The target is a cupin from Bacteroidota, possibly a single domain of the full protein: MKLIEQYQITDNGYHPFLIRDGWQVAQLNYMPEQEIGNIDKLDIHHLTDEVFILLKGKAVLISAEINRIDVQFEVEVMRPNIIYNIPVNTWHNIAMSTDCEIIIVEKSNTHEGDFEFFPLSDEKKEEMEALVREVCNL

Our starting design is a minibinder of 79 residues: MTMREKLIEILKPIIRGVFPDMSEEEIQKLAEQYIEYKETGKETPEEFYFNKAFISKPFYDYLKDNGLIKEYVEHLKSQ

Folding the sequences together gives this model.
Amino acid sequence: MKLIEQYQITDNGYHPFLIRDGWQVAQLNYMPEQEIGNIDKLDIHHLTDEVFILLKGKAVLISAEINRIDVQFEVEVMRPNIIYNIPVNTWHNIAMSTDCEIIIVEKSNTHEGDFEFFPLSDEKKEEMEALVREVCNL
Amino acid sequence: MTMREKLIEILKPIIRGVFPDMSEEEIQKLAEQYIEYKETGKETPEEFYFNKAFISKPFYDYLKDNGLIKEYVEHLKSQ
């Protein structure tokens, strides 16, 4: 019996692979929904921070403030060996290159009810895409 | 009172506070739309998504402050 558990996640998509009481670790591998041209919404969690760690490829973290008149974006090109945290109650998404692999740490079971989406208008989608493409060739 | 009805009644004063110019009919409709969206996950009109962006945080704050998160999650999972 092996005491040290090992995980290797090679399939595309979101894979929570270690789930415990109060916390979980997931791997997000590229999926078409995270390609910059296909991102059309923002996500938010009201009960958890989300820690992002780049393992492979390229990624841009996108955060936003939404007010009654505008959606205002900030973008951050992820670097190796830097740990990024999206604080609770922060609108966000992540743009990924096709070989991108990300570790995510957050409270367990957030996807059972702790999420909201904000669909982007065509104009805001284009604005977000332009900001991302300006800083990173995905 | 069903959990759905309870959640709608929780949402109404929150919506009234965020959107003070809404009529009670509009407040009821938005509360119902929000809970249905959470229960089904189905996409809805852009105006609804914009409106809900301002009510979701105070709703979750209320649920958390009143020890209702577990019951809320259980309700959603049963749908």
């Amino acid at each position: 019996m092996k005491l040290i558990e090992q995980y290797q996640i090679t399939d595309n998509g979101y894979h929570p692979f270690l789930i415990r009481d109060g916390w979980q670790v997931a791997q997000l591998n590229y999926m078409p929904e995270q390609e910059i041209g296909n991102i059309d919404k923002l996500d938010i969690h009201h009960l958890t921070d989300e820690v992002f760690i780049l393992l492979k490829g390229k990624a841009v973290l996108i955060s936003a403030e939404i007010n009654r008149i505008d959606v205002q974006f900030e973008v951050e090109v992820m670097r190796p060996n830097i740990i990024y945290n999206i604080p609770v109650n922060t609108w966000h998404n992540i743009a990924m290159s096709t070989d991108c692999e990300i570790i995510i740490v957050e409270k367990s079971n957030t996807h059972e009810g702790d999420f909201e989406f904000f669909p982007l208008s065509d104009e805001k989608k284009e604005e977000m895409e332009a900001l991302v493409r300006e800083v990173c060739n995905l | 009172m069903t959990m759905r009805e309870k959640l709608i009644e929780i949402l109404k004063p929150i919506i009234r506070g965020v959107f003070p110019d809404m009529s009670e009919e509009e407040i009821q409709k938005l509360a119902e739309q929000y809970i249905e969206y959470k229960e089904t996950g189905k996409e809805t009109p852009e105006e609804f998504y914009f409106n809900k962006a301002f009510i979701s945080k105070p709703f979750y704050d209320y649920l958390k402050d009143n020890g209702l998160i577990k019951e809320y999650v259980e309700h959603l999972k049963s749908q």

The site combines target strands carrying I66, N67 and E116 through P119 with loops carrying H46, L47, R68 and G113. The binder meets it mainly through helix 3, flanked by helices 2 and 4. Every complex here is a computed model, and every binding outcome is a prediction rather than a measurement. Each step alters the best design so far, the parent sequence.

We begin with V18→W, F50→Q, S56→Y and Y60→T, which are predicted to leave a far weaker binder. In the parent, F50 rests on target R68 and F118, while S56 and Y60 both touch target H46. The variant finds no reliable placement. Lost rings or crowding could be responsible, but we cannot separate the swaps.

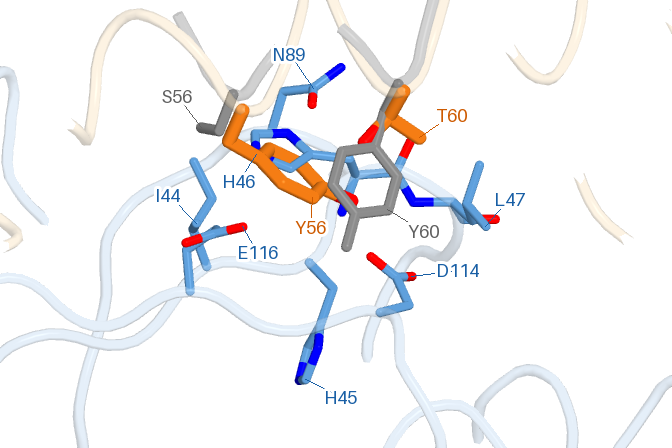
S56→Y and Y60→T, overlaid on the parent pose near target H46, L47 and E116, with old side chains gray, new ones orange and target residues blue. Each close-up shows one of several predicted models, with close polar atoms joined by dashes; the discussion ignores those that don't recur across predictions.

Carrying F50→P and F54→Y, the binder is expected to attach much less firmly. The original rings on helix 3 cover target I66, N67, R68 and F118, and the variant has no dependable pose. Proline lacks the backbone NH a helix uses, making it a plausible culprit.

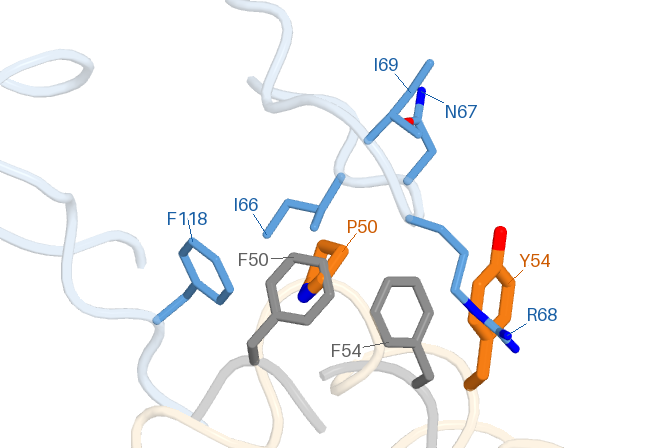
F54→Y and F50→P, overlaid on the parent pose beside target I66, R68 and F118.

With K38→R and V73→F, the modelled complex is likely tighter. On helix 2, arginine keeps lysine's salt bridge to target E116 and its hydrogen bond to the F115 backbone, and adds a bond to the G113 backbone. On helix 4, valine touched only target E112, whereas phenylalanine also reaches L47, G113 and D114. Either may help, and both go forward.

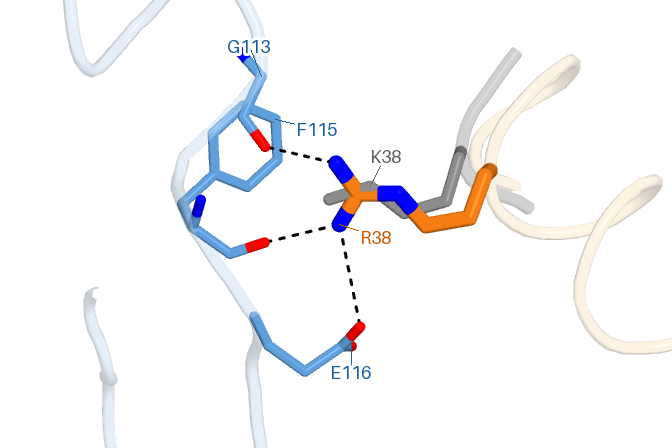
K38→R beside target G113, F115 and E116.

Put simply, K42→S and F50→Y are predicted to make this binder stick far less tightly. Loop position 42 has no steady contact either way. F50 lay against target I66 and F118, but the binder now docks differently, with Y50 at target L47. The contacts don't tell us why it moves.

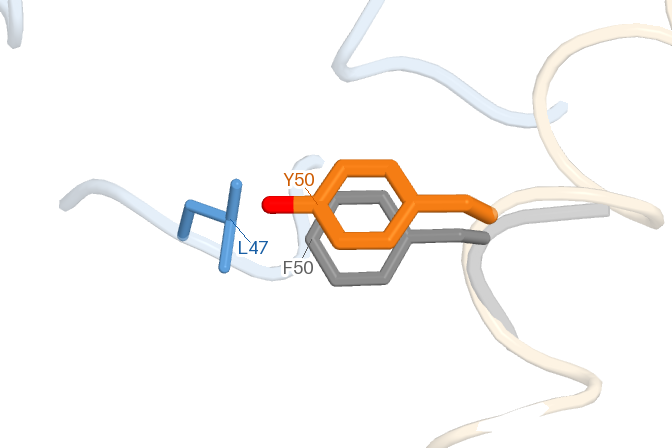
F50→Y near target L47, with the old binder overlaid on the new pose.

In the models, F54→Q and Y60→F appear to compromise binding severely. F54 covered target I66, N67 and R68, and Y60 lay on target H46 and L47 while hydrogen bonding to the G113 backbone. With no trustworthy pose, we cannot assign blame, and the parent sequence stands.

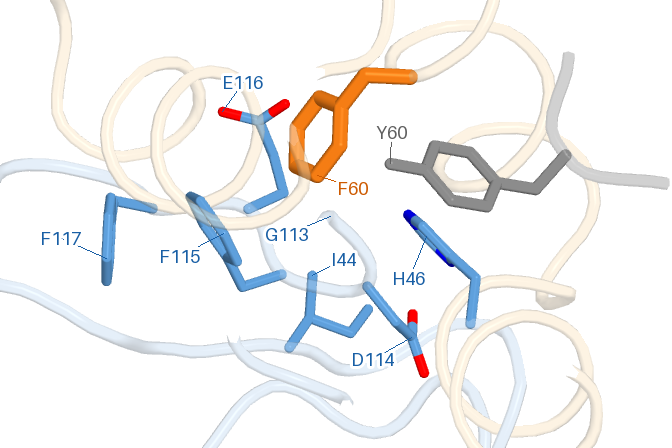
Y60→F, overlaid on the parent pose near target H46, G113 and D114.

Swapping in Y60→F and D65→E gives a stronger predicted binder. Without its hydroxyl, the ring at 60 loses the bond to target G113, but stays on H46 and L47 and adds D114. Position 65 has no steady contact. Binder S56 switches its hydrogen bond from target H46 to E116, and binder Y37 gains one to the target's F117 backbone. The hydroxyl looks dispensable, and we keep both swaps.

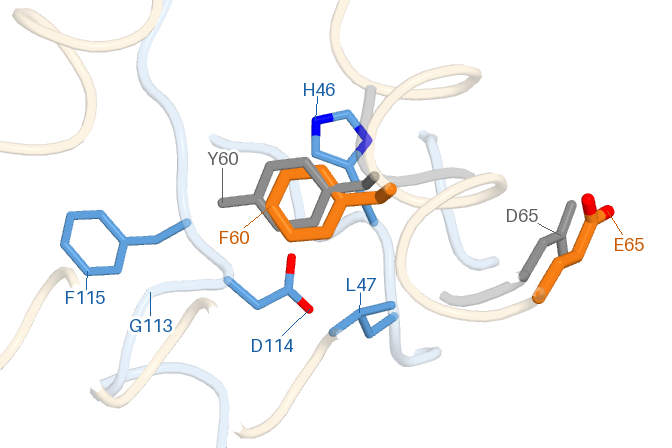
Y60→F and D65→E, with target H46, L47 and D114.

Carrying I69→V and F73→E, the binder is expected to hold on far less firmly. Valine still touches target L47. Glutamate forms a salt bridge with target K107 but gives up the ring's packing on N109, E112 and G113. That seems a poor trade, perhaps because the neighborhood also holds acidic side chains.

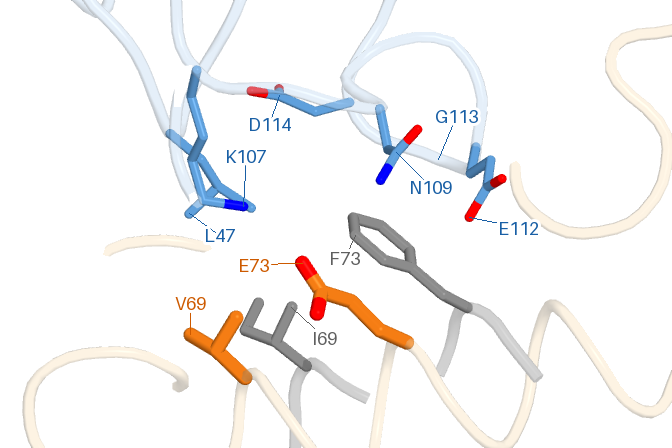
F73→E and I69→V near target L47, K107 and E112.

The complex bearing F50→L and F73→Y is predicted to be looser. Leucine retains target F118 but no longer reaches I66 or R68. Tyrosine retains target E112 and G113 but loses N109. Both positions cover less surface, which may explain the decline.

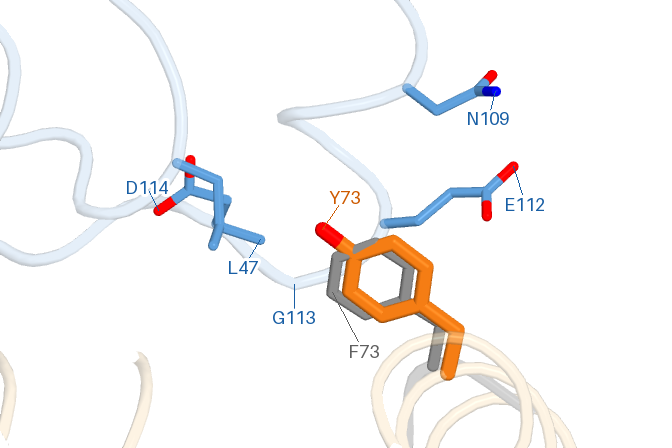
F73→Y beside target N109, E112 and G113.

Next, S56→A and F60→L make the modelled binder stick much less tightly. Alanine cannot make serine's hydrogen bond to target E116. Leucine keeps target H46 but loses L47 and D114, and binder R38 loses its salt bridge to E116. Both polar anchoring and packing seem to suffer.

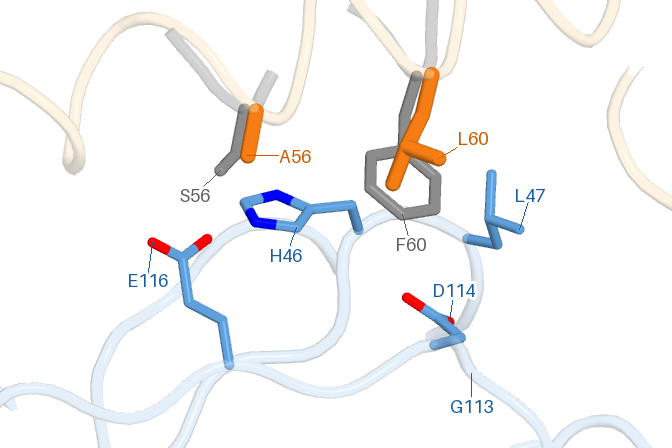
F60→L and S56→A beside target H46, L47 and E116.

By prediction, Y49→V and F73→G compromise binding heavily. On helix 3, tyrosine spanned target F118 and P119, while valine reaches only P119. Glycine makes none of the contacts of F73 and may also destabilize helix 4. The parent sequence stays.

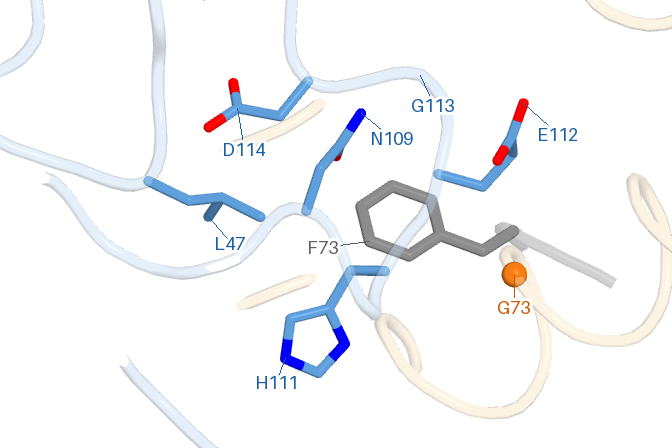
F73→G near target N109, E112 and G113.

Swapping in Y37→S, R38→K, Y49→L and F50→Y leaves a much weaker predicted binder. Between them, the original residues held the target's stretch from F115 to P119, and the variant has no convincing pose. Disturbing that whole grip at once may be too much.

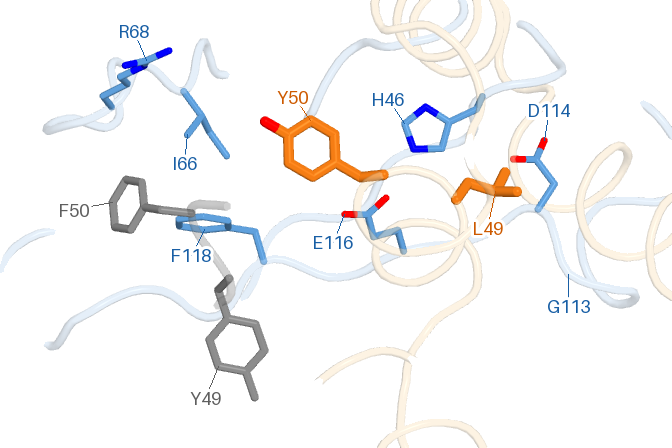
F50→Y and Y49→L, overlaid on the parent pose near target I66, R68 and F118.

Carrying P45→D, F50→Y, F54→Q and I55→V, the binder is expected to attach more firmly. Y50 keeps target I66, R68 and F118 and extends across the target's I69, D70 and V71. Q54 exchanges ring packing on target R68 for hydrogen bonds to the I66 and N67 backbone, a natural job for an amide. Positions 45 and 55 make no steady contact. F50→Y and F54→Q each appeared in losing variants earlier, so their company evidently matters. All four go forward.

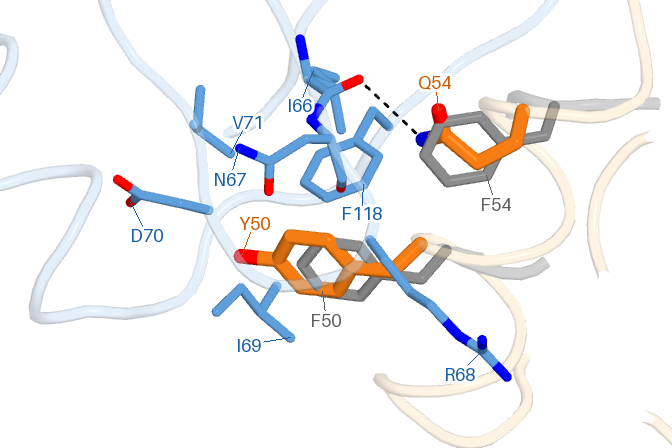
F50→Y and F54→Q against target I66 through V71 and F118.

With K52→I and Q54→F, the modelled complex is likely no different from the parent's. Isoleucine, on helix 3, only grazes target E116, losing lysine's salt bridge and its bond to the F117 backbone. Phenylalanine replaces glutamine's hydrogen bonds with packing on target I66, N67 and R68. The changes may offset each other, or neither may matter much. We retain the parent.

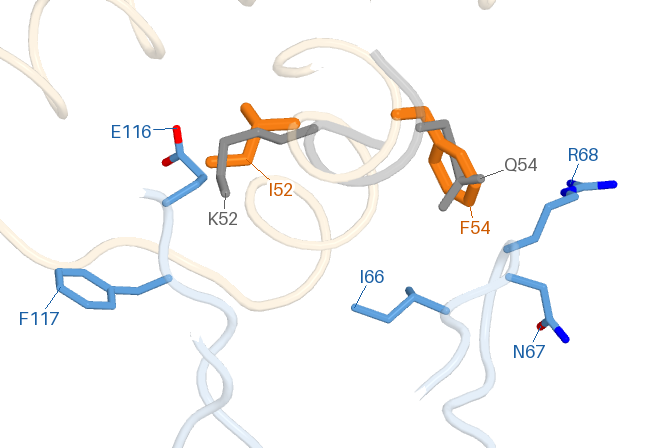
Q54→F and K52→I beside target I66, N67, R68, E116 and F117.

Then E46→L and Y50→N are predicted to make the binder stick far less tightly. Leucine, on helix 3, settles against target S121, which glutamate only brushed. Asparagine, however, keeps just target F118 from tyrosine's broad footprint, and that loss probably dominates.

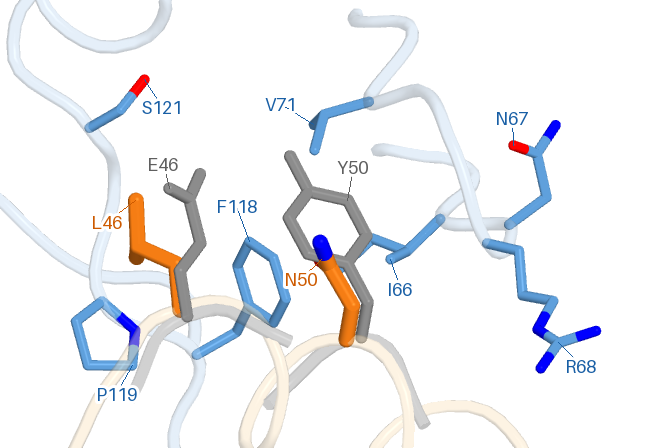
Y50→N and E46→L near target I66, R68, F118 and S121.

In the calculations, S23→D, N51→L, A53→S and E74→N appear to compromise binding badly. Positions 23 and 74 have no steady contact, and N51 only skimmed target R68. A53, though, nestled against target I66 and W91, and serine loses both. A hydroxyl may suit that nonpolar spot poorly, although the other swaps could contribute.

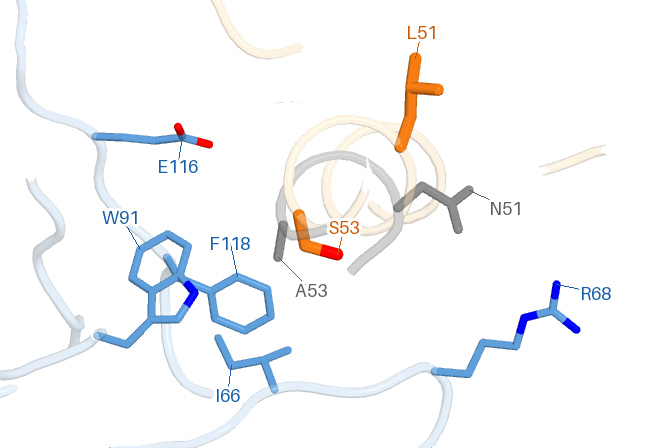
A53→S and N51→L near target I66, R68 and W91.

Swapping in R38→K, Y50→F, Q54→N and F73→I is expected to leave a far weaker binder. F50 touches the same target residues as Y50, so suspicion falls elsewhere. Lysine forms a salt bridge with target E116 but loses arginine's backbone bonds to G113 and F115. The shorter asparagine loses glutamine's backbone bonds, and isoleucine scarcely reaches target E112.

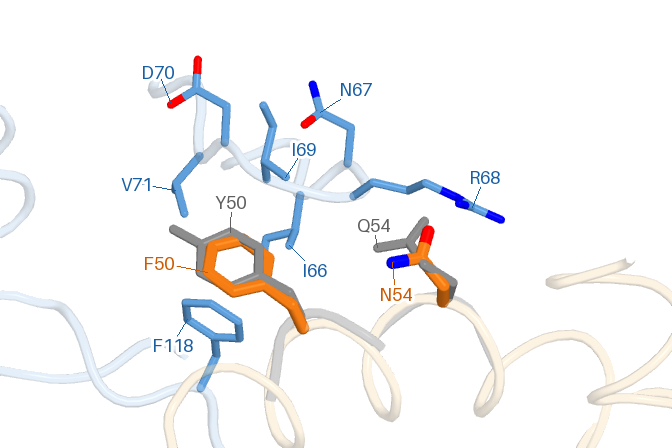
Y50→F and Q54→N against target I66 through V71 and F118.

The best design therefore carries K38→R, P45→D, F50→Y, F54→Q, I55→V, Y60→F, D65→E and V73→F, and is predicted to bind far better than the start, with a confidently modelled interface: MTMREKLIEILKPIIRGVFPDMSEEEIQKLAEQYIEYRETGKETDEEFYYNKAQVSKPFFDYLKENGLIKEYFEHLKSQ

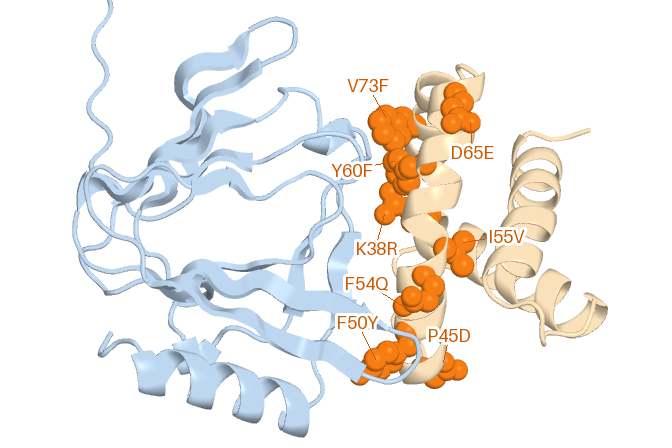
The whole final complex, with the target pale blue, the binder pale orange and side chains that differ from the start as orange spheres.

So what does this target want? Since the swaps came in groups, our lessons are inferences. The predictions favor aromatic rings at binder position 49 over target F118 and P119, at 50 across the target's I66 to V71, at 60 on target H46 and L47, and at 73 along target E112 to D114. Phenylalanine is favored at the last two, while tyrosine at 50 depends on its context.

Between the rings, they favor a small nonpolar residue at binder position 53 against target I66 and W91, and well-placed hydrogen bond donors: arginine at 38 for the target's G113 and F115 backbone, and serine at 56 for target E116. Position 54 can take glutamine or phenylalanine, and the salt bridge from binder K52 may be replaceable. What the predictions discourage is shrinking the rings, putting proline in helix 3, making position 53 polar, or trading broad packing at 73 for a charge pair.